# A nanobody against BolA

Our target is the BolA protein from the Candida/Lodderomyces clade.

Target sequence: MFRRCIKSMSTSVSTKGPIETSIANKLTTNFKPTFLEVRNDSHKHAGHHGLRGATNTTESHFFVKMQSEAFNGLNLPSRHRLVYGALDDEFKNHGLHALQMKLKGTNETMN

Starting nanobody, numbered sequentially rather than by an antibody scheme: DVQLVESGGGLVQPGGSLRLSCAASESIAGFLFIAWYRQGPGEQRELVAVISSSGITEYADSVKGRFTISRDNAKNMVYLLMSNLRPEDTAVYYCNRLGGRPWGQGTQVTVSS

Every structure here, and every verdict on whether binding rises, falls or holds, is computed rather than measured.

## The CDR loops and the target's helices

Consider F33W with G99S, which together tend to worsen predicted binding. In the starting design, our first reference, binder F33 in CDR1 rests on target N30, L82 and A86, while G99 in CDR3 grazes target F31, K32 and A70. Both changes add bulk, but the variant has no reliable pose, and we cannot blame either alone.

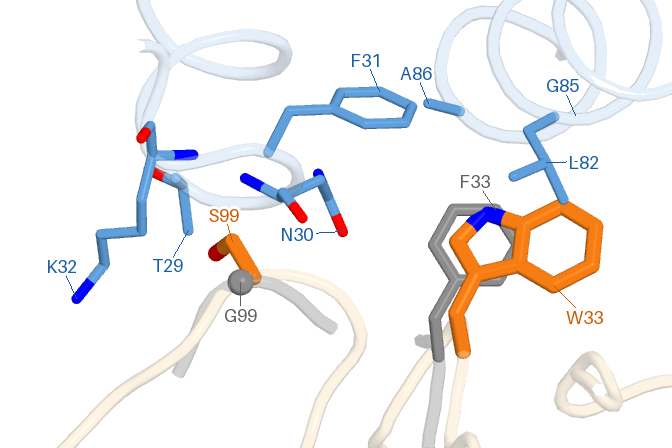
F33W and G99S near target N30, F31, K32, L82 and A86, with old side chains gray, new ones orange and target residues blue. Dashes in these pictures mark polar contacts in a single prediction; the text counts only contacts that most of the models share.

With L98K and G99V in place, the binder is predicted to bind far worse. Its CDR3 residue L98 normally lies against target F31 and A70, and now no dependable pose emerges. A charge probably suits that nonpolar patch poorly, although the valine could also contribute.

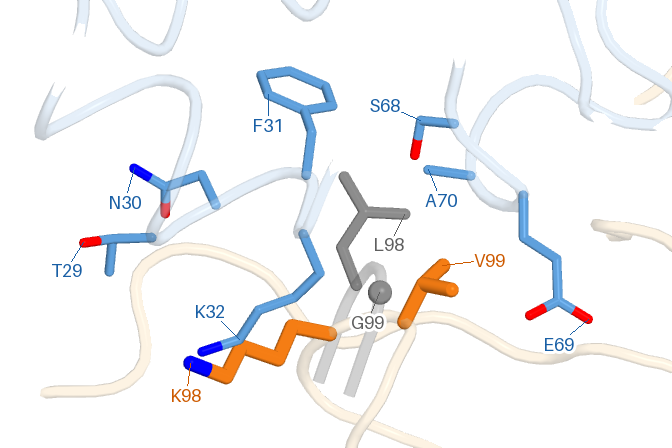
L98K and G99V, laid onto the earlier design's pose, near target F31, K32, E69 and A70.

Here's what S53R and R101G do: they raise predicted affinity. Position 53, in CDR2, has no steady target contact before or after, and CDR3 position 101 trades a brush with target E69 for one with K32. Elsewhere, binder F33 gains target G85 and binder L47 leaves target A70. These small shifts don't explain the gain, but the pair joins the reference.

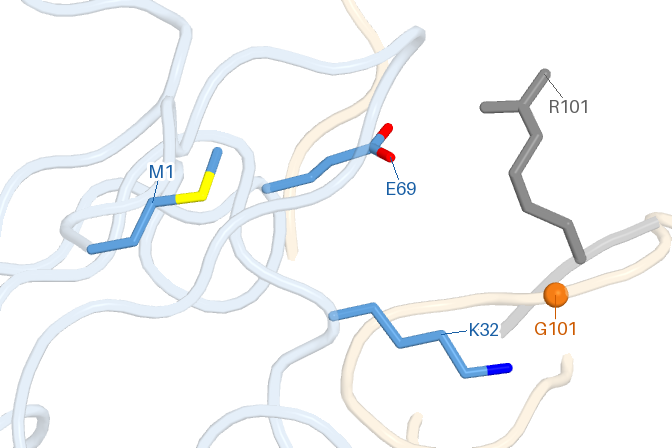
R101G near target M1, K32 and E69.

For L32V with G99W, the predicted change in binding is a large decrease. Binder L32 in CDR1 sits on target N30 and A86, which the shorter valine scarcely reaches. The tryptophan settles against target N30 and K32, but the backbone hydrogen bond from framework L47 to target N72 disappears. The new packing may come at the expense of the fit elsewhere.

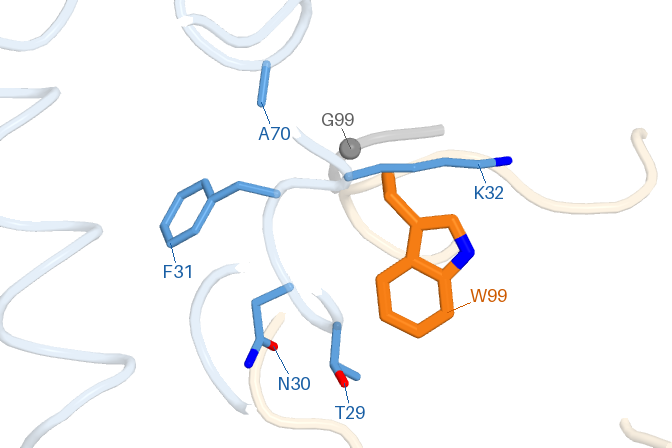
G99W near target N30, F31, K32 and A70.

Now consider F33L, which greatly worsens predicted binding. The reference's phenylalanine covers L82, G85 and A86 on a target helix; with leucine, the model finds no convincing pose. Leucine is still hydrophobic, so the ring's size and flatness may matter.

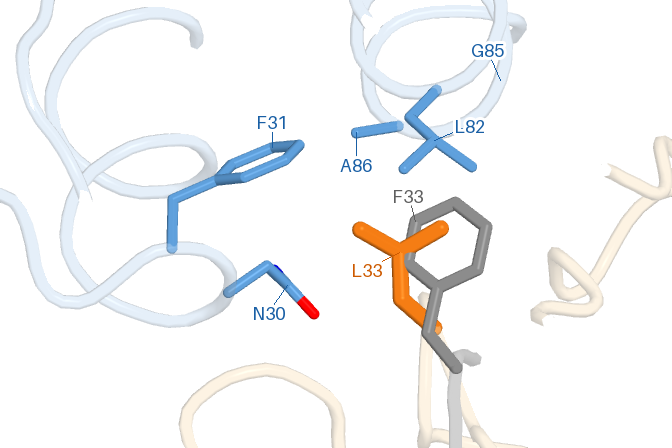
F33L near target F31, L82, G85 and A86.

With G100W, the binder is expected to bind much more weakly. This CDR3 glycine only skims target K32, and the variant has no trustworthy pose. The loop may need glycine's small size or backbone freedom.

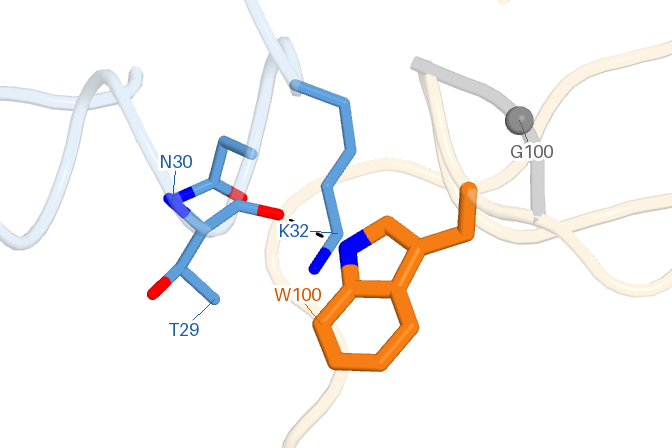
G100W near target T29, N30 and K32.

What does G99V do on its own? It lowers predicted affinity. Valine turns glycine's glancing contacts into packing against target F31, K32, E69 and A70, and binder F33 shifts from target G85 toward F31. But the hydrogen bonds from binder L47 to target N72 and binder D61 to target N75 are lost. Added bulk here seems to nudge the framework away from its partners.

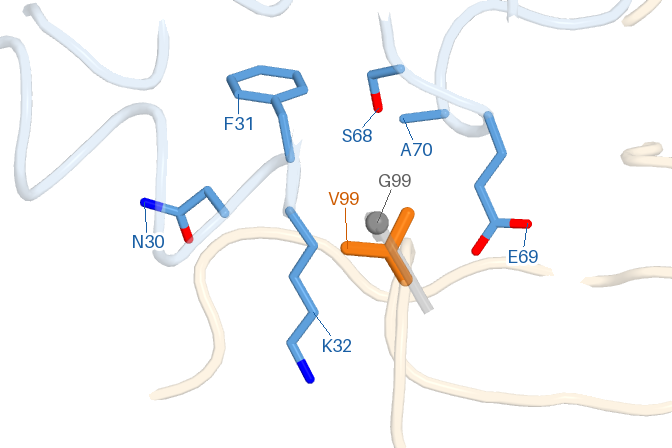
G99V near target F31, K32, E69 and A70.

For G55L, the prediction is essentially no change in binding. Neither residue at this CDR2 position makes steady contact with the target, so the leucine has nothing obvious to offer. We keep the glycine.

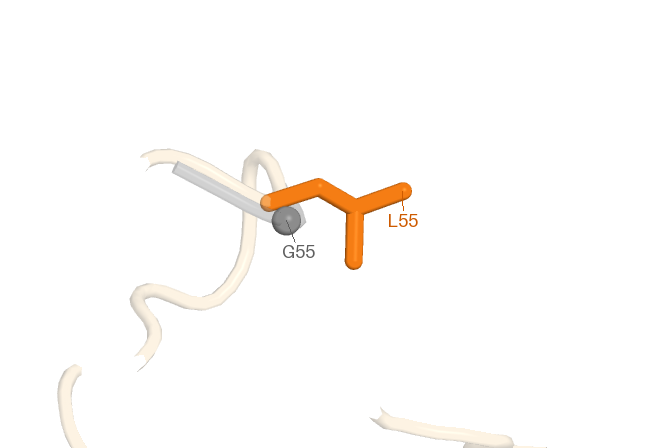
G55L, with no target residue close enough to be drawn.

Take L32V with L98T, a pair that sharply weakens predicted binding and leaves no reliable pose. Both binder leucines get shorter: L32, which reaches target N30 and A86, and L98, which reaches target F31 and A70. Lost hydrophobic contact is a plausible cause, though we cannot apportion it.

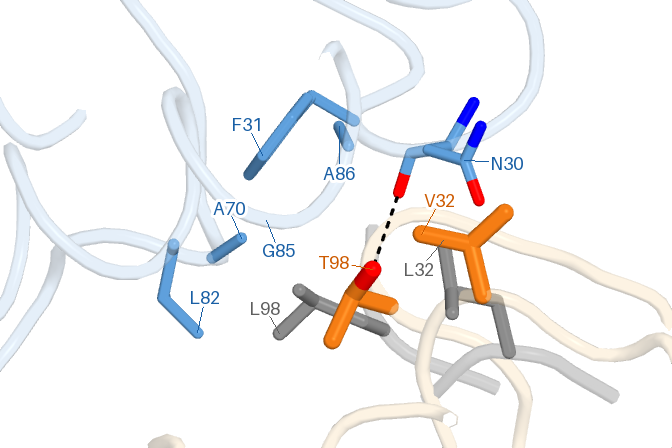
L98T and L32V near target N30, F31, A70 and A86.

## The face around target L82

With V50W, the binder is modelled to bind far worse. This CDR2 valine nestles against target L82, and with tryptophan the complex has no dependable pose. The space probably suits only a compact side chain.

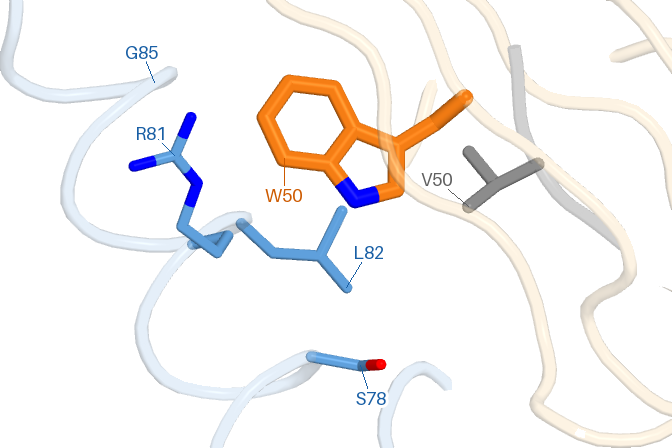
V50W near target S78, R81, L82 and G85.

Here's what F33M does: it sharply lowers predicted affinity. Where the binder's ring lay across target L82, G85 and A86, methionine yields no credible pose. As with leucine, a nonpolar chain seems a poor substitute for a rigid aromatic face.

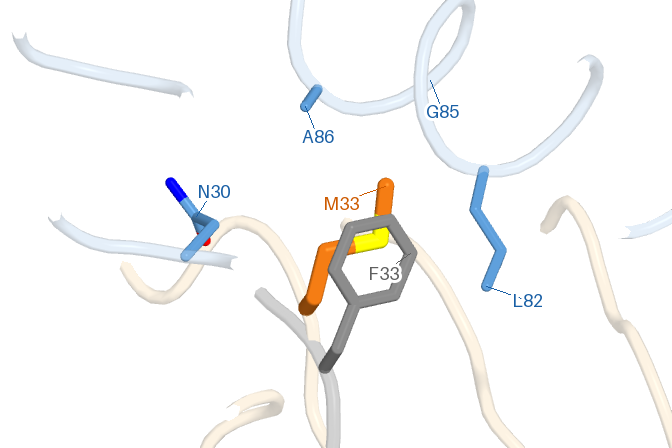
F33M near target N30, L82, G85 and A86.

For F33L with Y59V, the predicted result is a steep drop, again without a reliable pose. Binder F33 gives up its ring, and Y59 in CDR2 had only brushed target L74 and S78. F33L alone already causes a large loss, so we learn little about position 59.

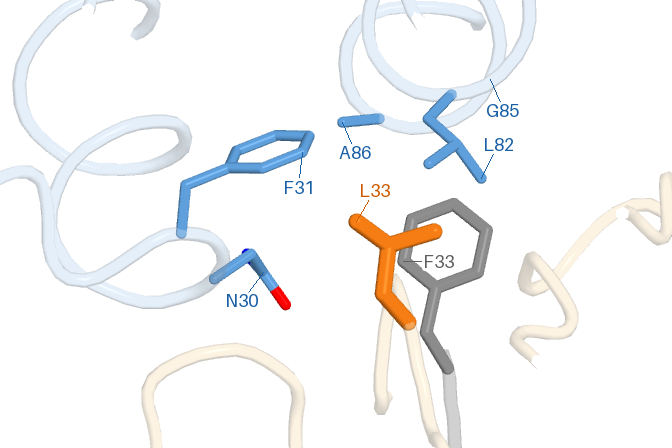
F33L near target F31, L82, G85 and A86.

Consider F33Y, which tends to improve predicted binding. Tyrosine keeps the ring against target L82 and, while no longer packing on G85 and A86, adds a hydrogen bond to the backbone of L82. Its hydroxyl plausibly anchors the ring by finding a polar partner beside the nonpolar contact. Y33 enters the reference.

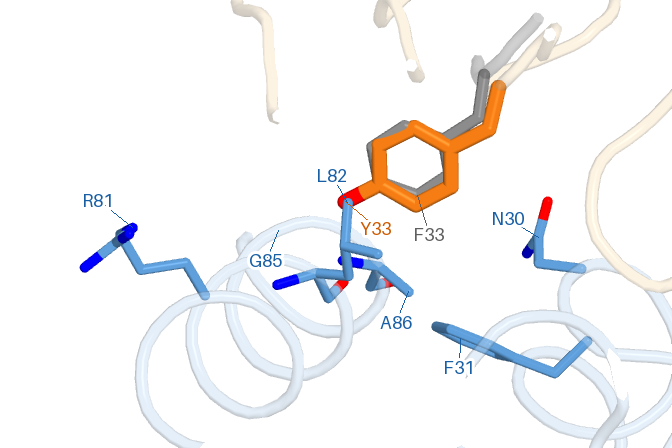
F33Y near target R81, L82, G85 and A86.

## CDR3 and target F31 and K32

With G100E, the binder is predicted to bind less well. In the current reference, G100 makes a backbone hydrogen bond to target K32, which glutamate exchanges for a salt bridge. Binder R97 is no longer near the like-charged K32, but binder R45 loses a backbone hydrogen bond with target N72. The charge pairing apparently cannot make up for losing glycine.

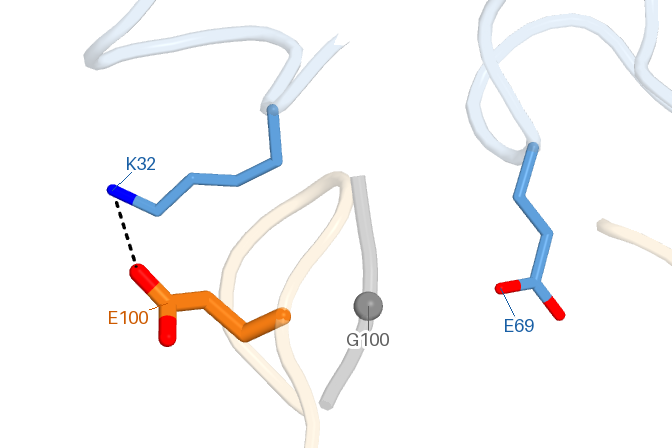
G100E near target K32 and E69.

What do Y33F and R97F do together? They greatly lower predicted affinity. Binder position 33 returns to packing on target N30, L82 and A86 without its hydrogen bond. In CDR3, F97 removes the positive charge near target K32 but makes no steady contact, while binder D61 gains packing on target N75. Losing the hydroxyl probably explains part of the drop; R97F is never tested alone.

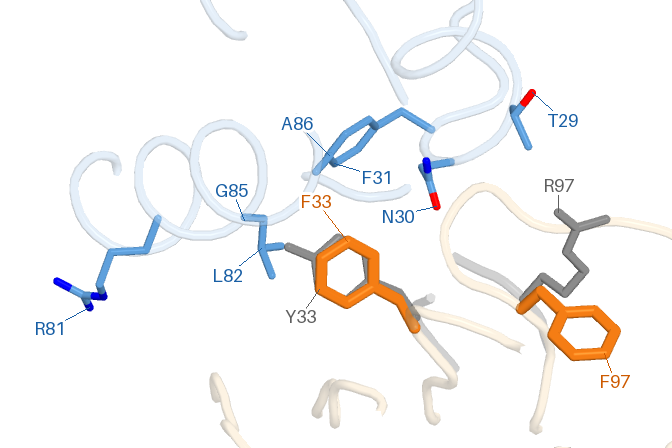
Y33F and R97F near target N30, F31, L82 and A86.

For L98F, the computed change in binding is a large decrease. The ring keeps leucine's partners, target F31 and A70, and also reaches N30 and L82, while binder R97 moves away from target K32. That sounds favorable, so the contacts don't explain the loss. Since the variants with lysine and threonine also suffer, this spot may need leucine's particular shape.

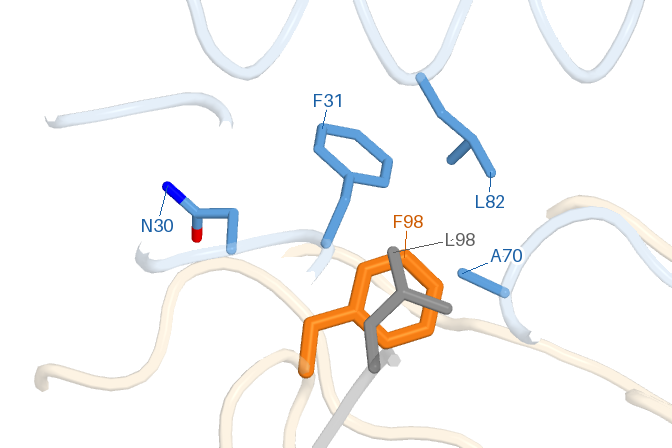
L98F near target N30, F31, A70 and L82.

## CDR2 and CDR1

Consider I56D, which tends to strengthen predicted binding. Neither isoleucine nor aspartate at this CDR2 position holds a steady contact with the target. The change swaps a hydrophobic side chain for a negative charge, but no direct interaction accounts for the gain. We carry D56 forward.

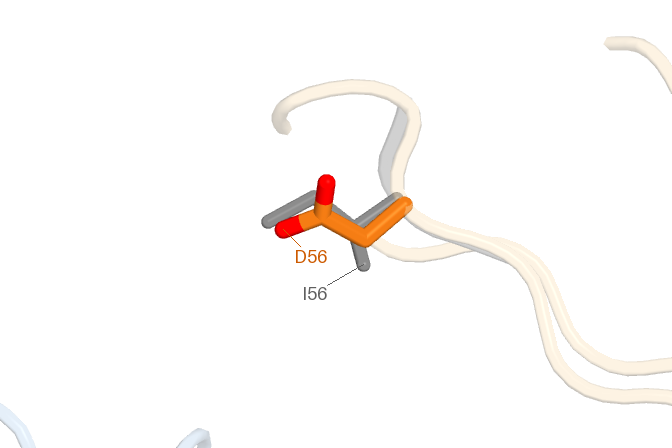
I56D, with no target residue close enough to be drawn.

With Y33Q, the binder is expected to bind far worse, and no reliable pose remains. Glutamine can form hydrogen bonds, but it lacks the ring that binder Y33 lays against target L82. Polarity alone appears insufficient here.

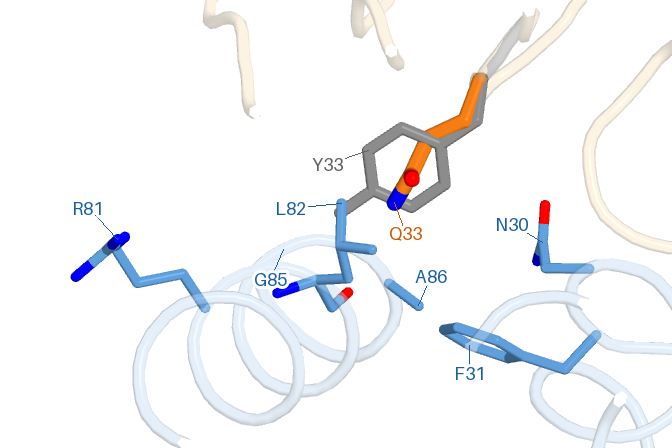
Y33Q, laid onto the earlier design's pose, near target F31, L82, G85 and A86.

## What this target wants

The best design carries F33Y, S53R, I56D and R101G. It is predicted to bind far better than the start, with a confidently modelled interface.

Final sequence: DVQLVESGGGLVQPGGSLRLSCAASESIAGFLYIAWYRQGPGEQRELVAVISRSGDTEYADSVKGRFTISRDNAKNMVYLLMSNLRPEDTAVYYCNRLGGGPWGQGTQVTVSS

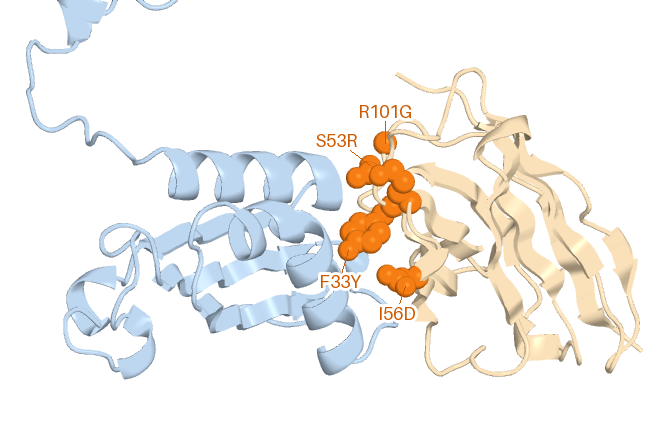
The whole final complex, with the target pale blue, the binder pale orange and the side chains that differ from the start as orange spheres.

The predictions favor closely fitted side chains against the target's helices. Binder position 33 does best with tyrosine, which both packs against target L82 and bonds to its backbone. Around it, they favor compact V50 on target L82 and L98 on target F31 and A70. Binder L32 on target A86 also seems worth keeping, though it is only changed in pairs.

Polar contacts complete the modelled interface. Binder E58 forms a salt bridge with target R81 and a hydrogen bond with S78. From the framework, R45 pairs with target E69, on which Y37 also packs. Binder L47, A60 and D61 hold the target loop from N72 to N75, with hydrogen bonds at both ends. None of these residues is changed directly, but several weaker variants lose bonds to that loop.

The predictions also favor glycine at binder positions 99 and 100, aspartate at 56, and R53 with G101 as a pair, although contacts explain neither of the last two gains. They argue against losing the ring at 33, placing large aromatics at 50 or 98, and enlarging G99 or G100. On this surface, an added contact can come with a poorer fit overall.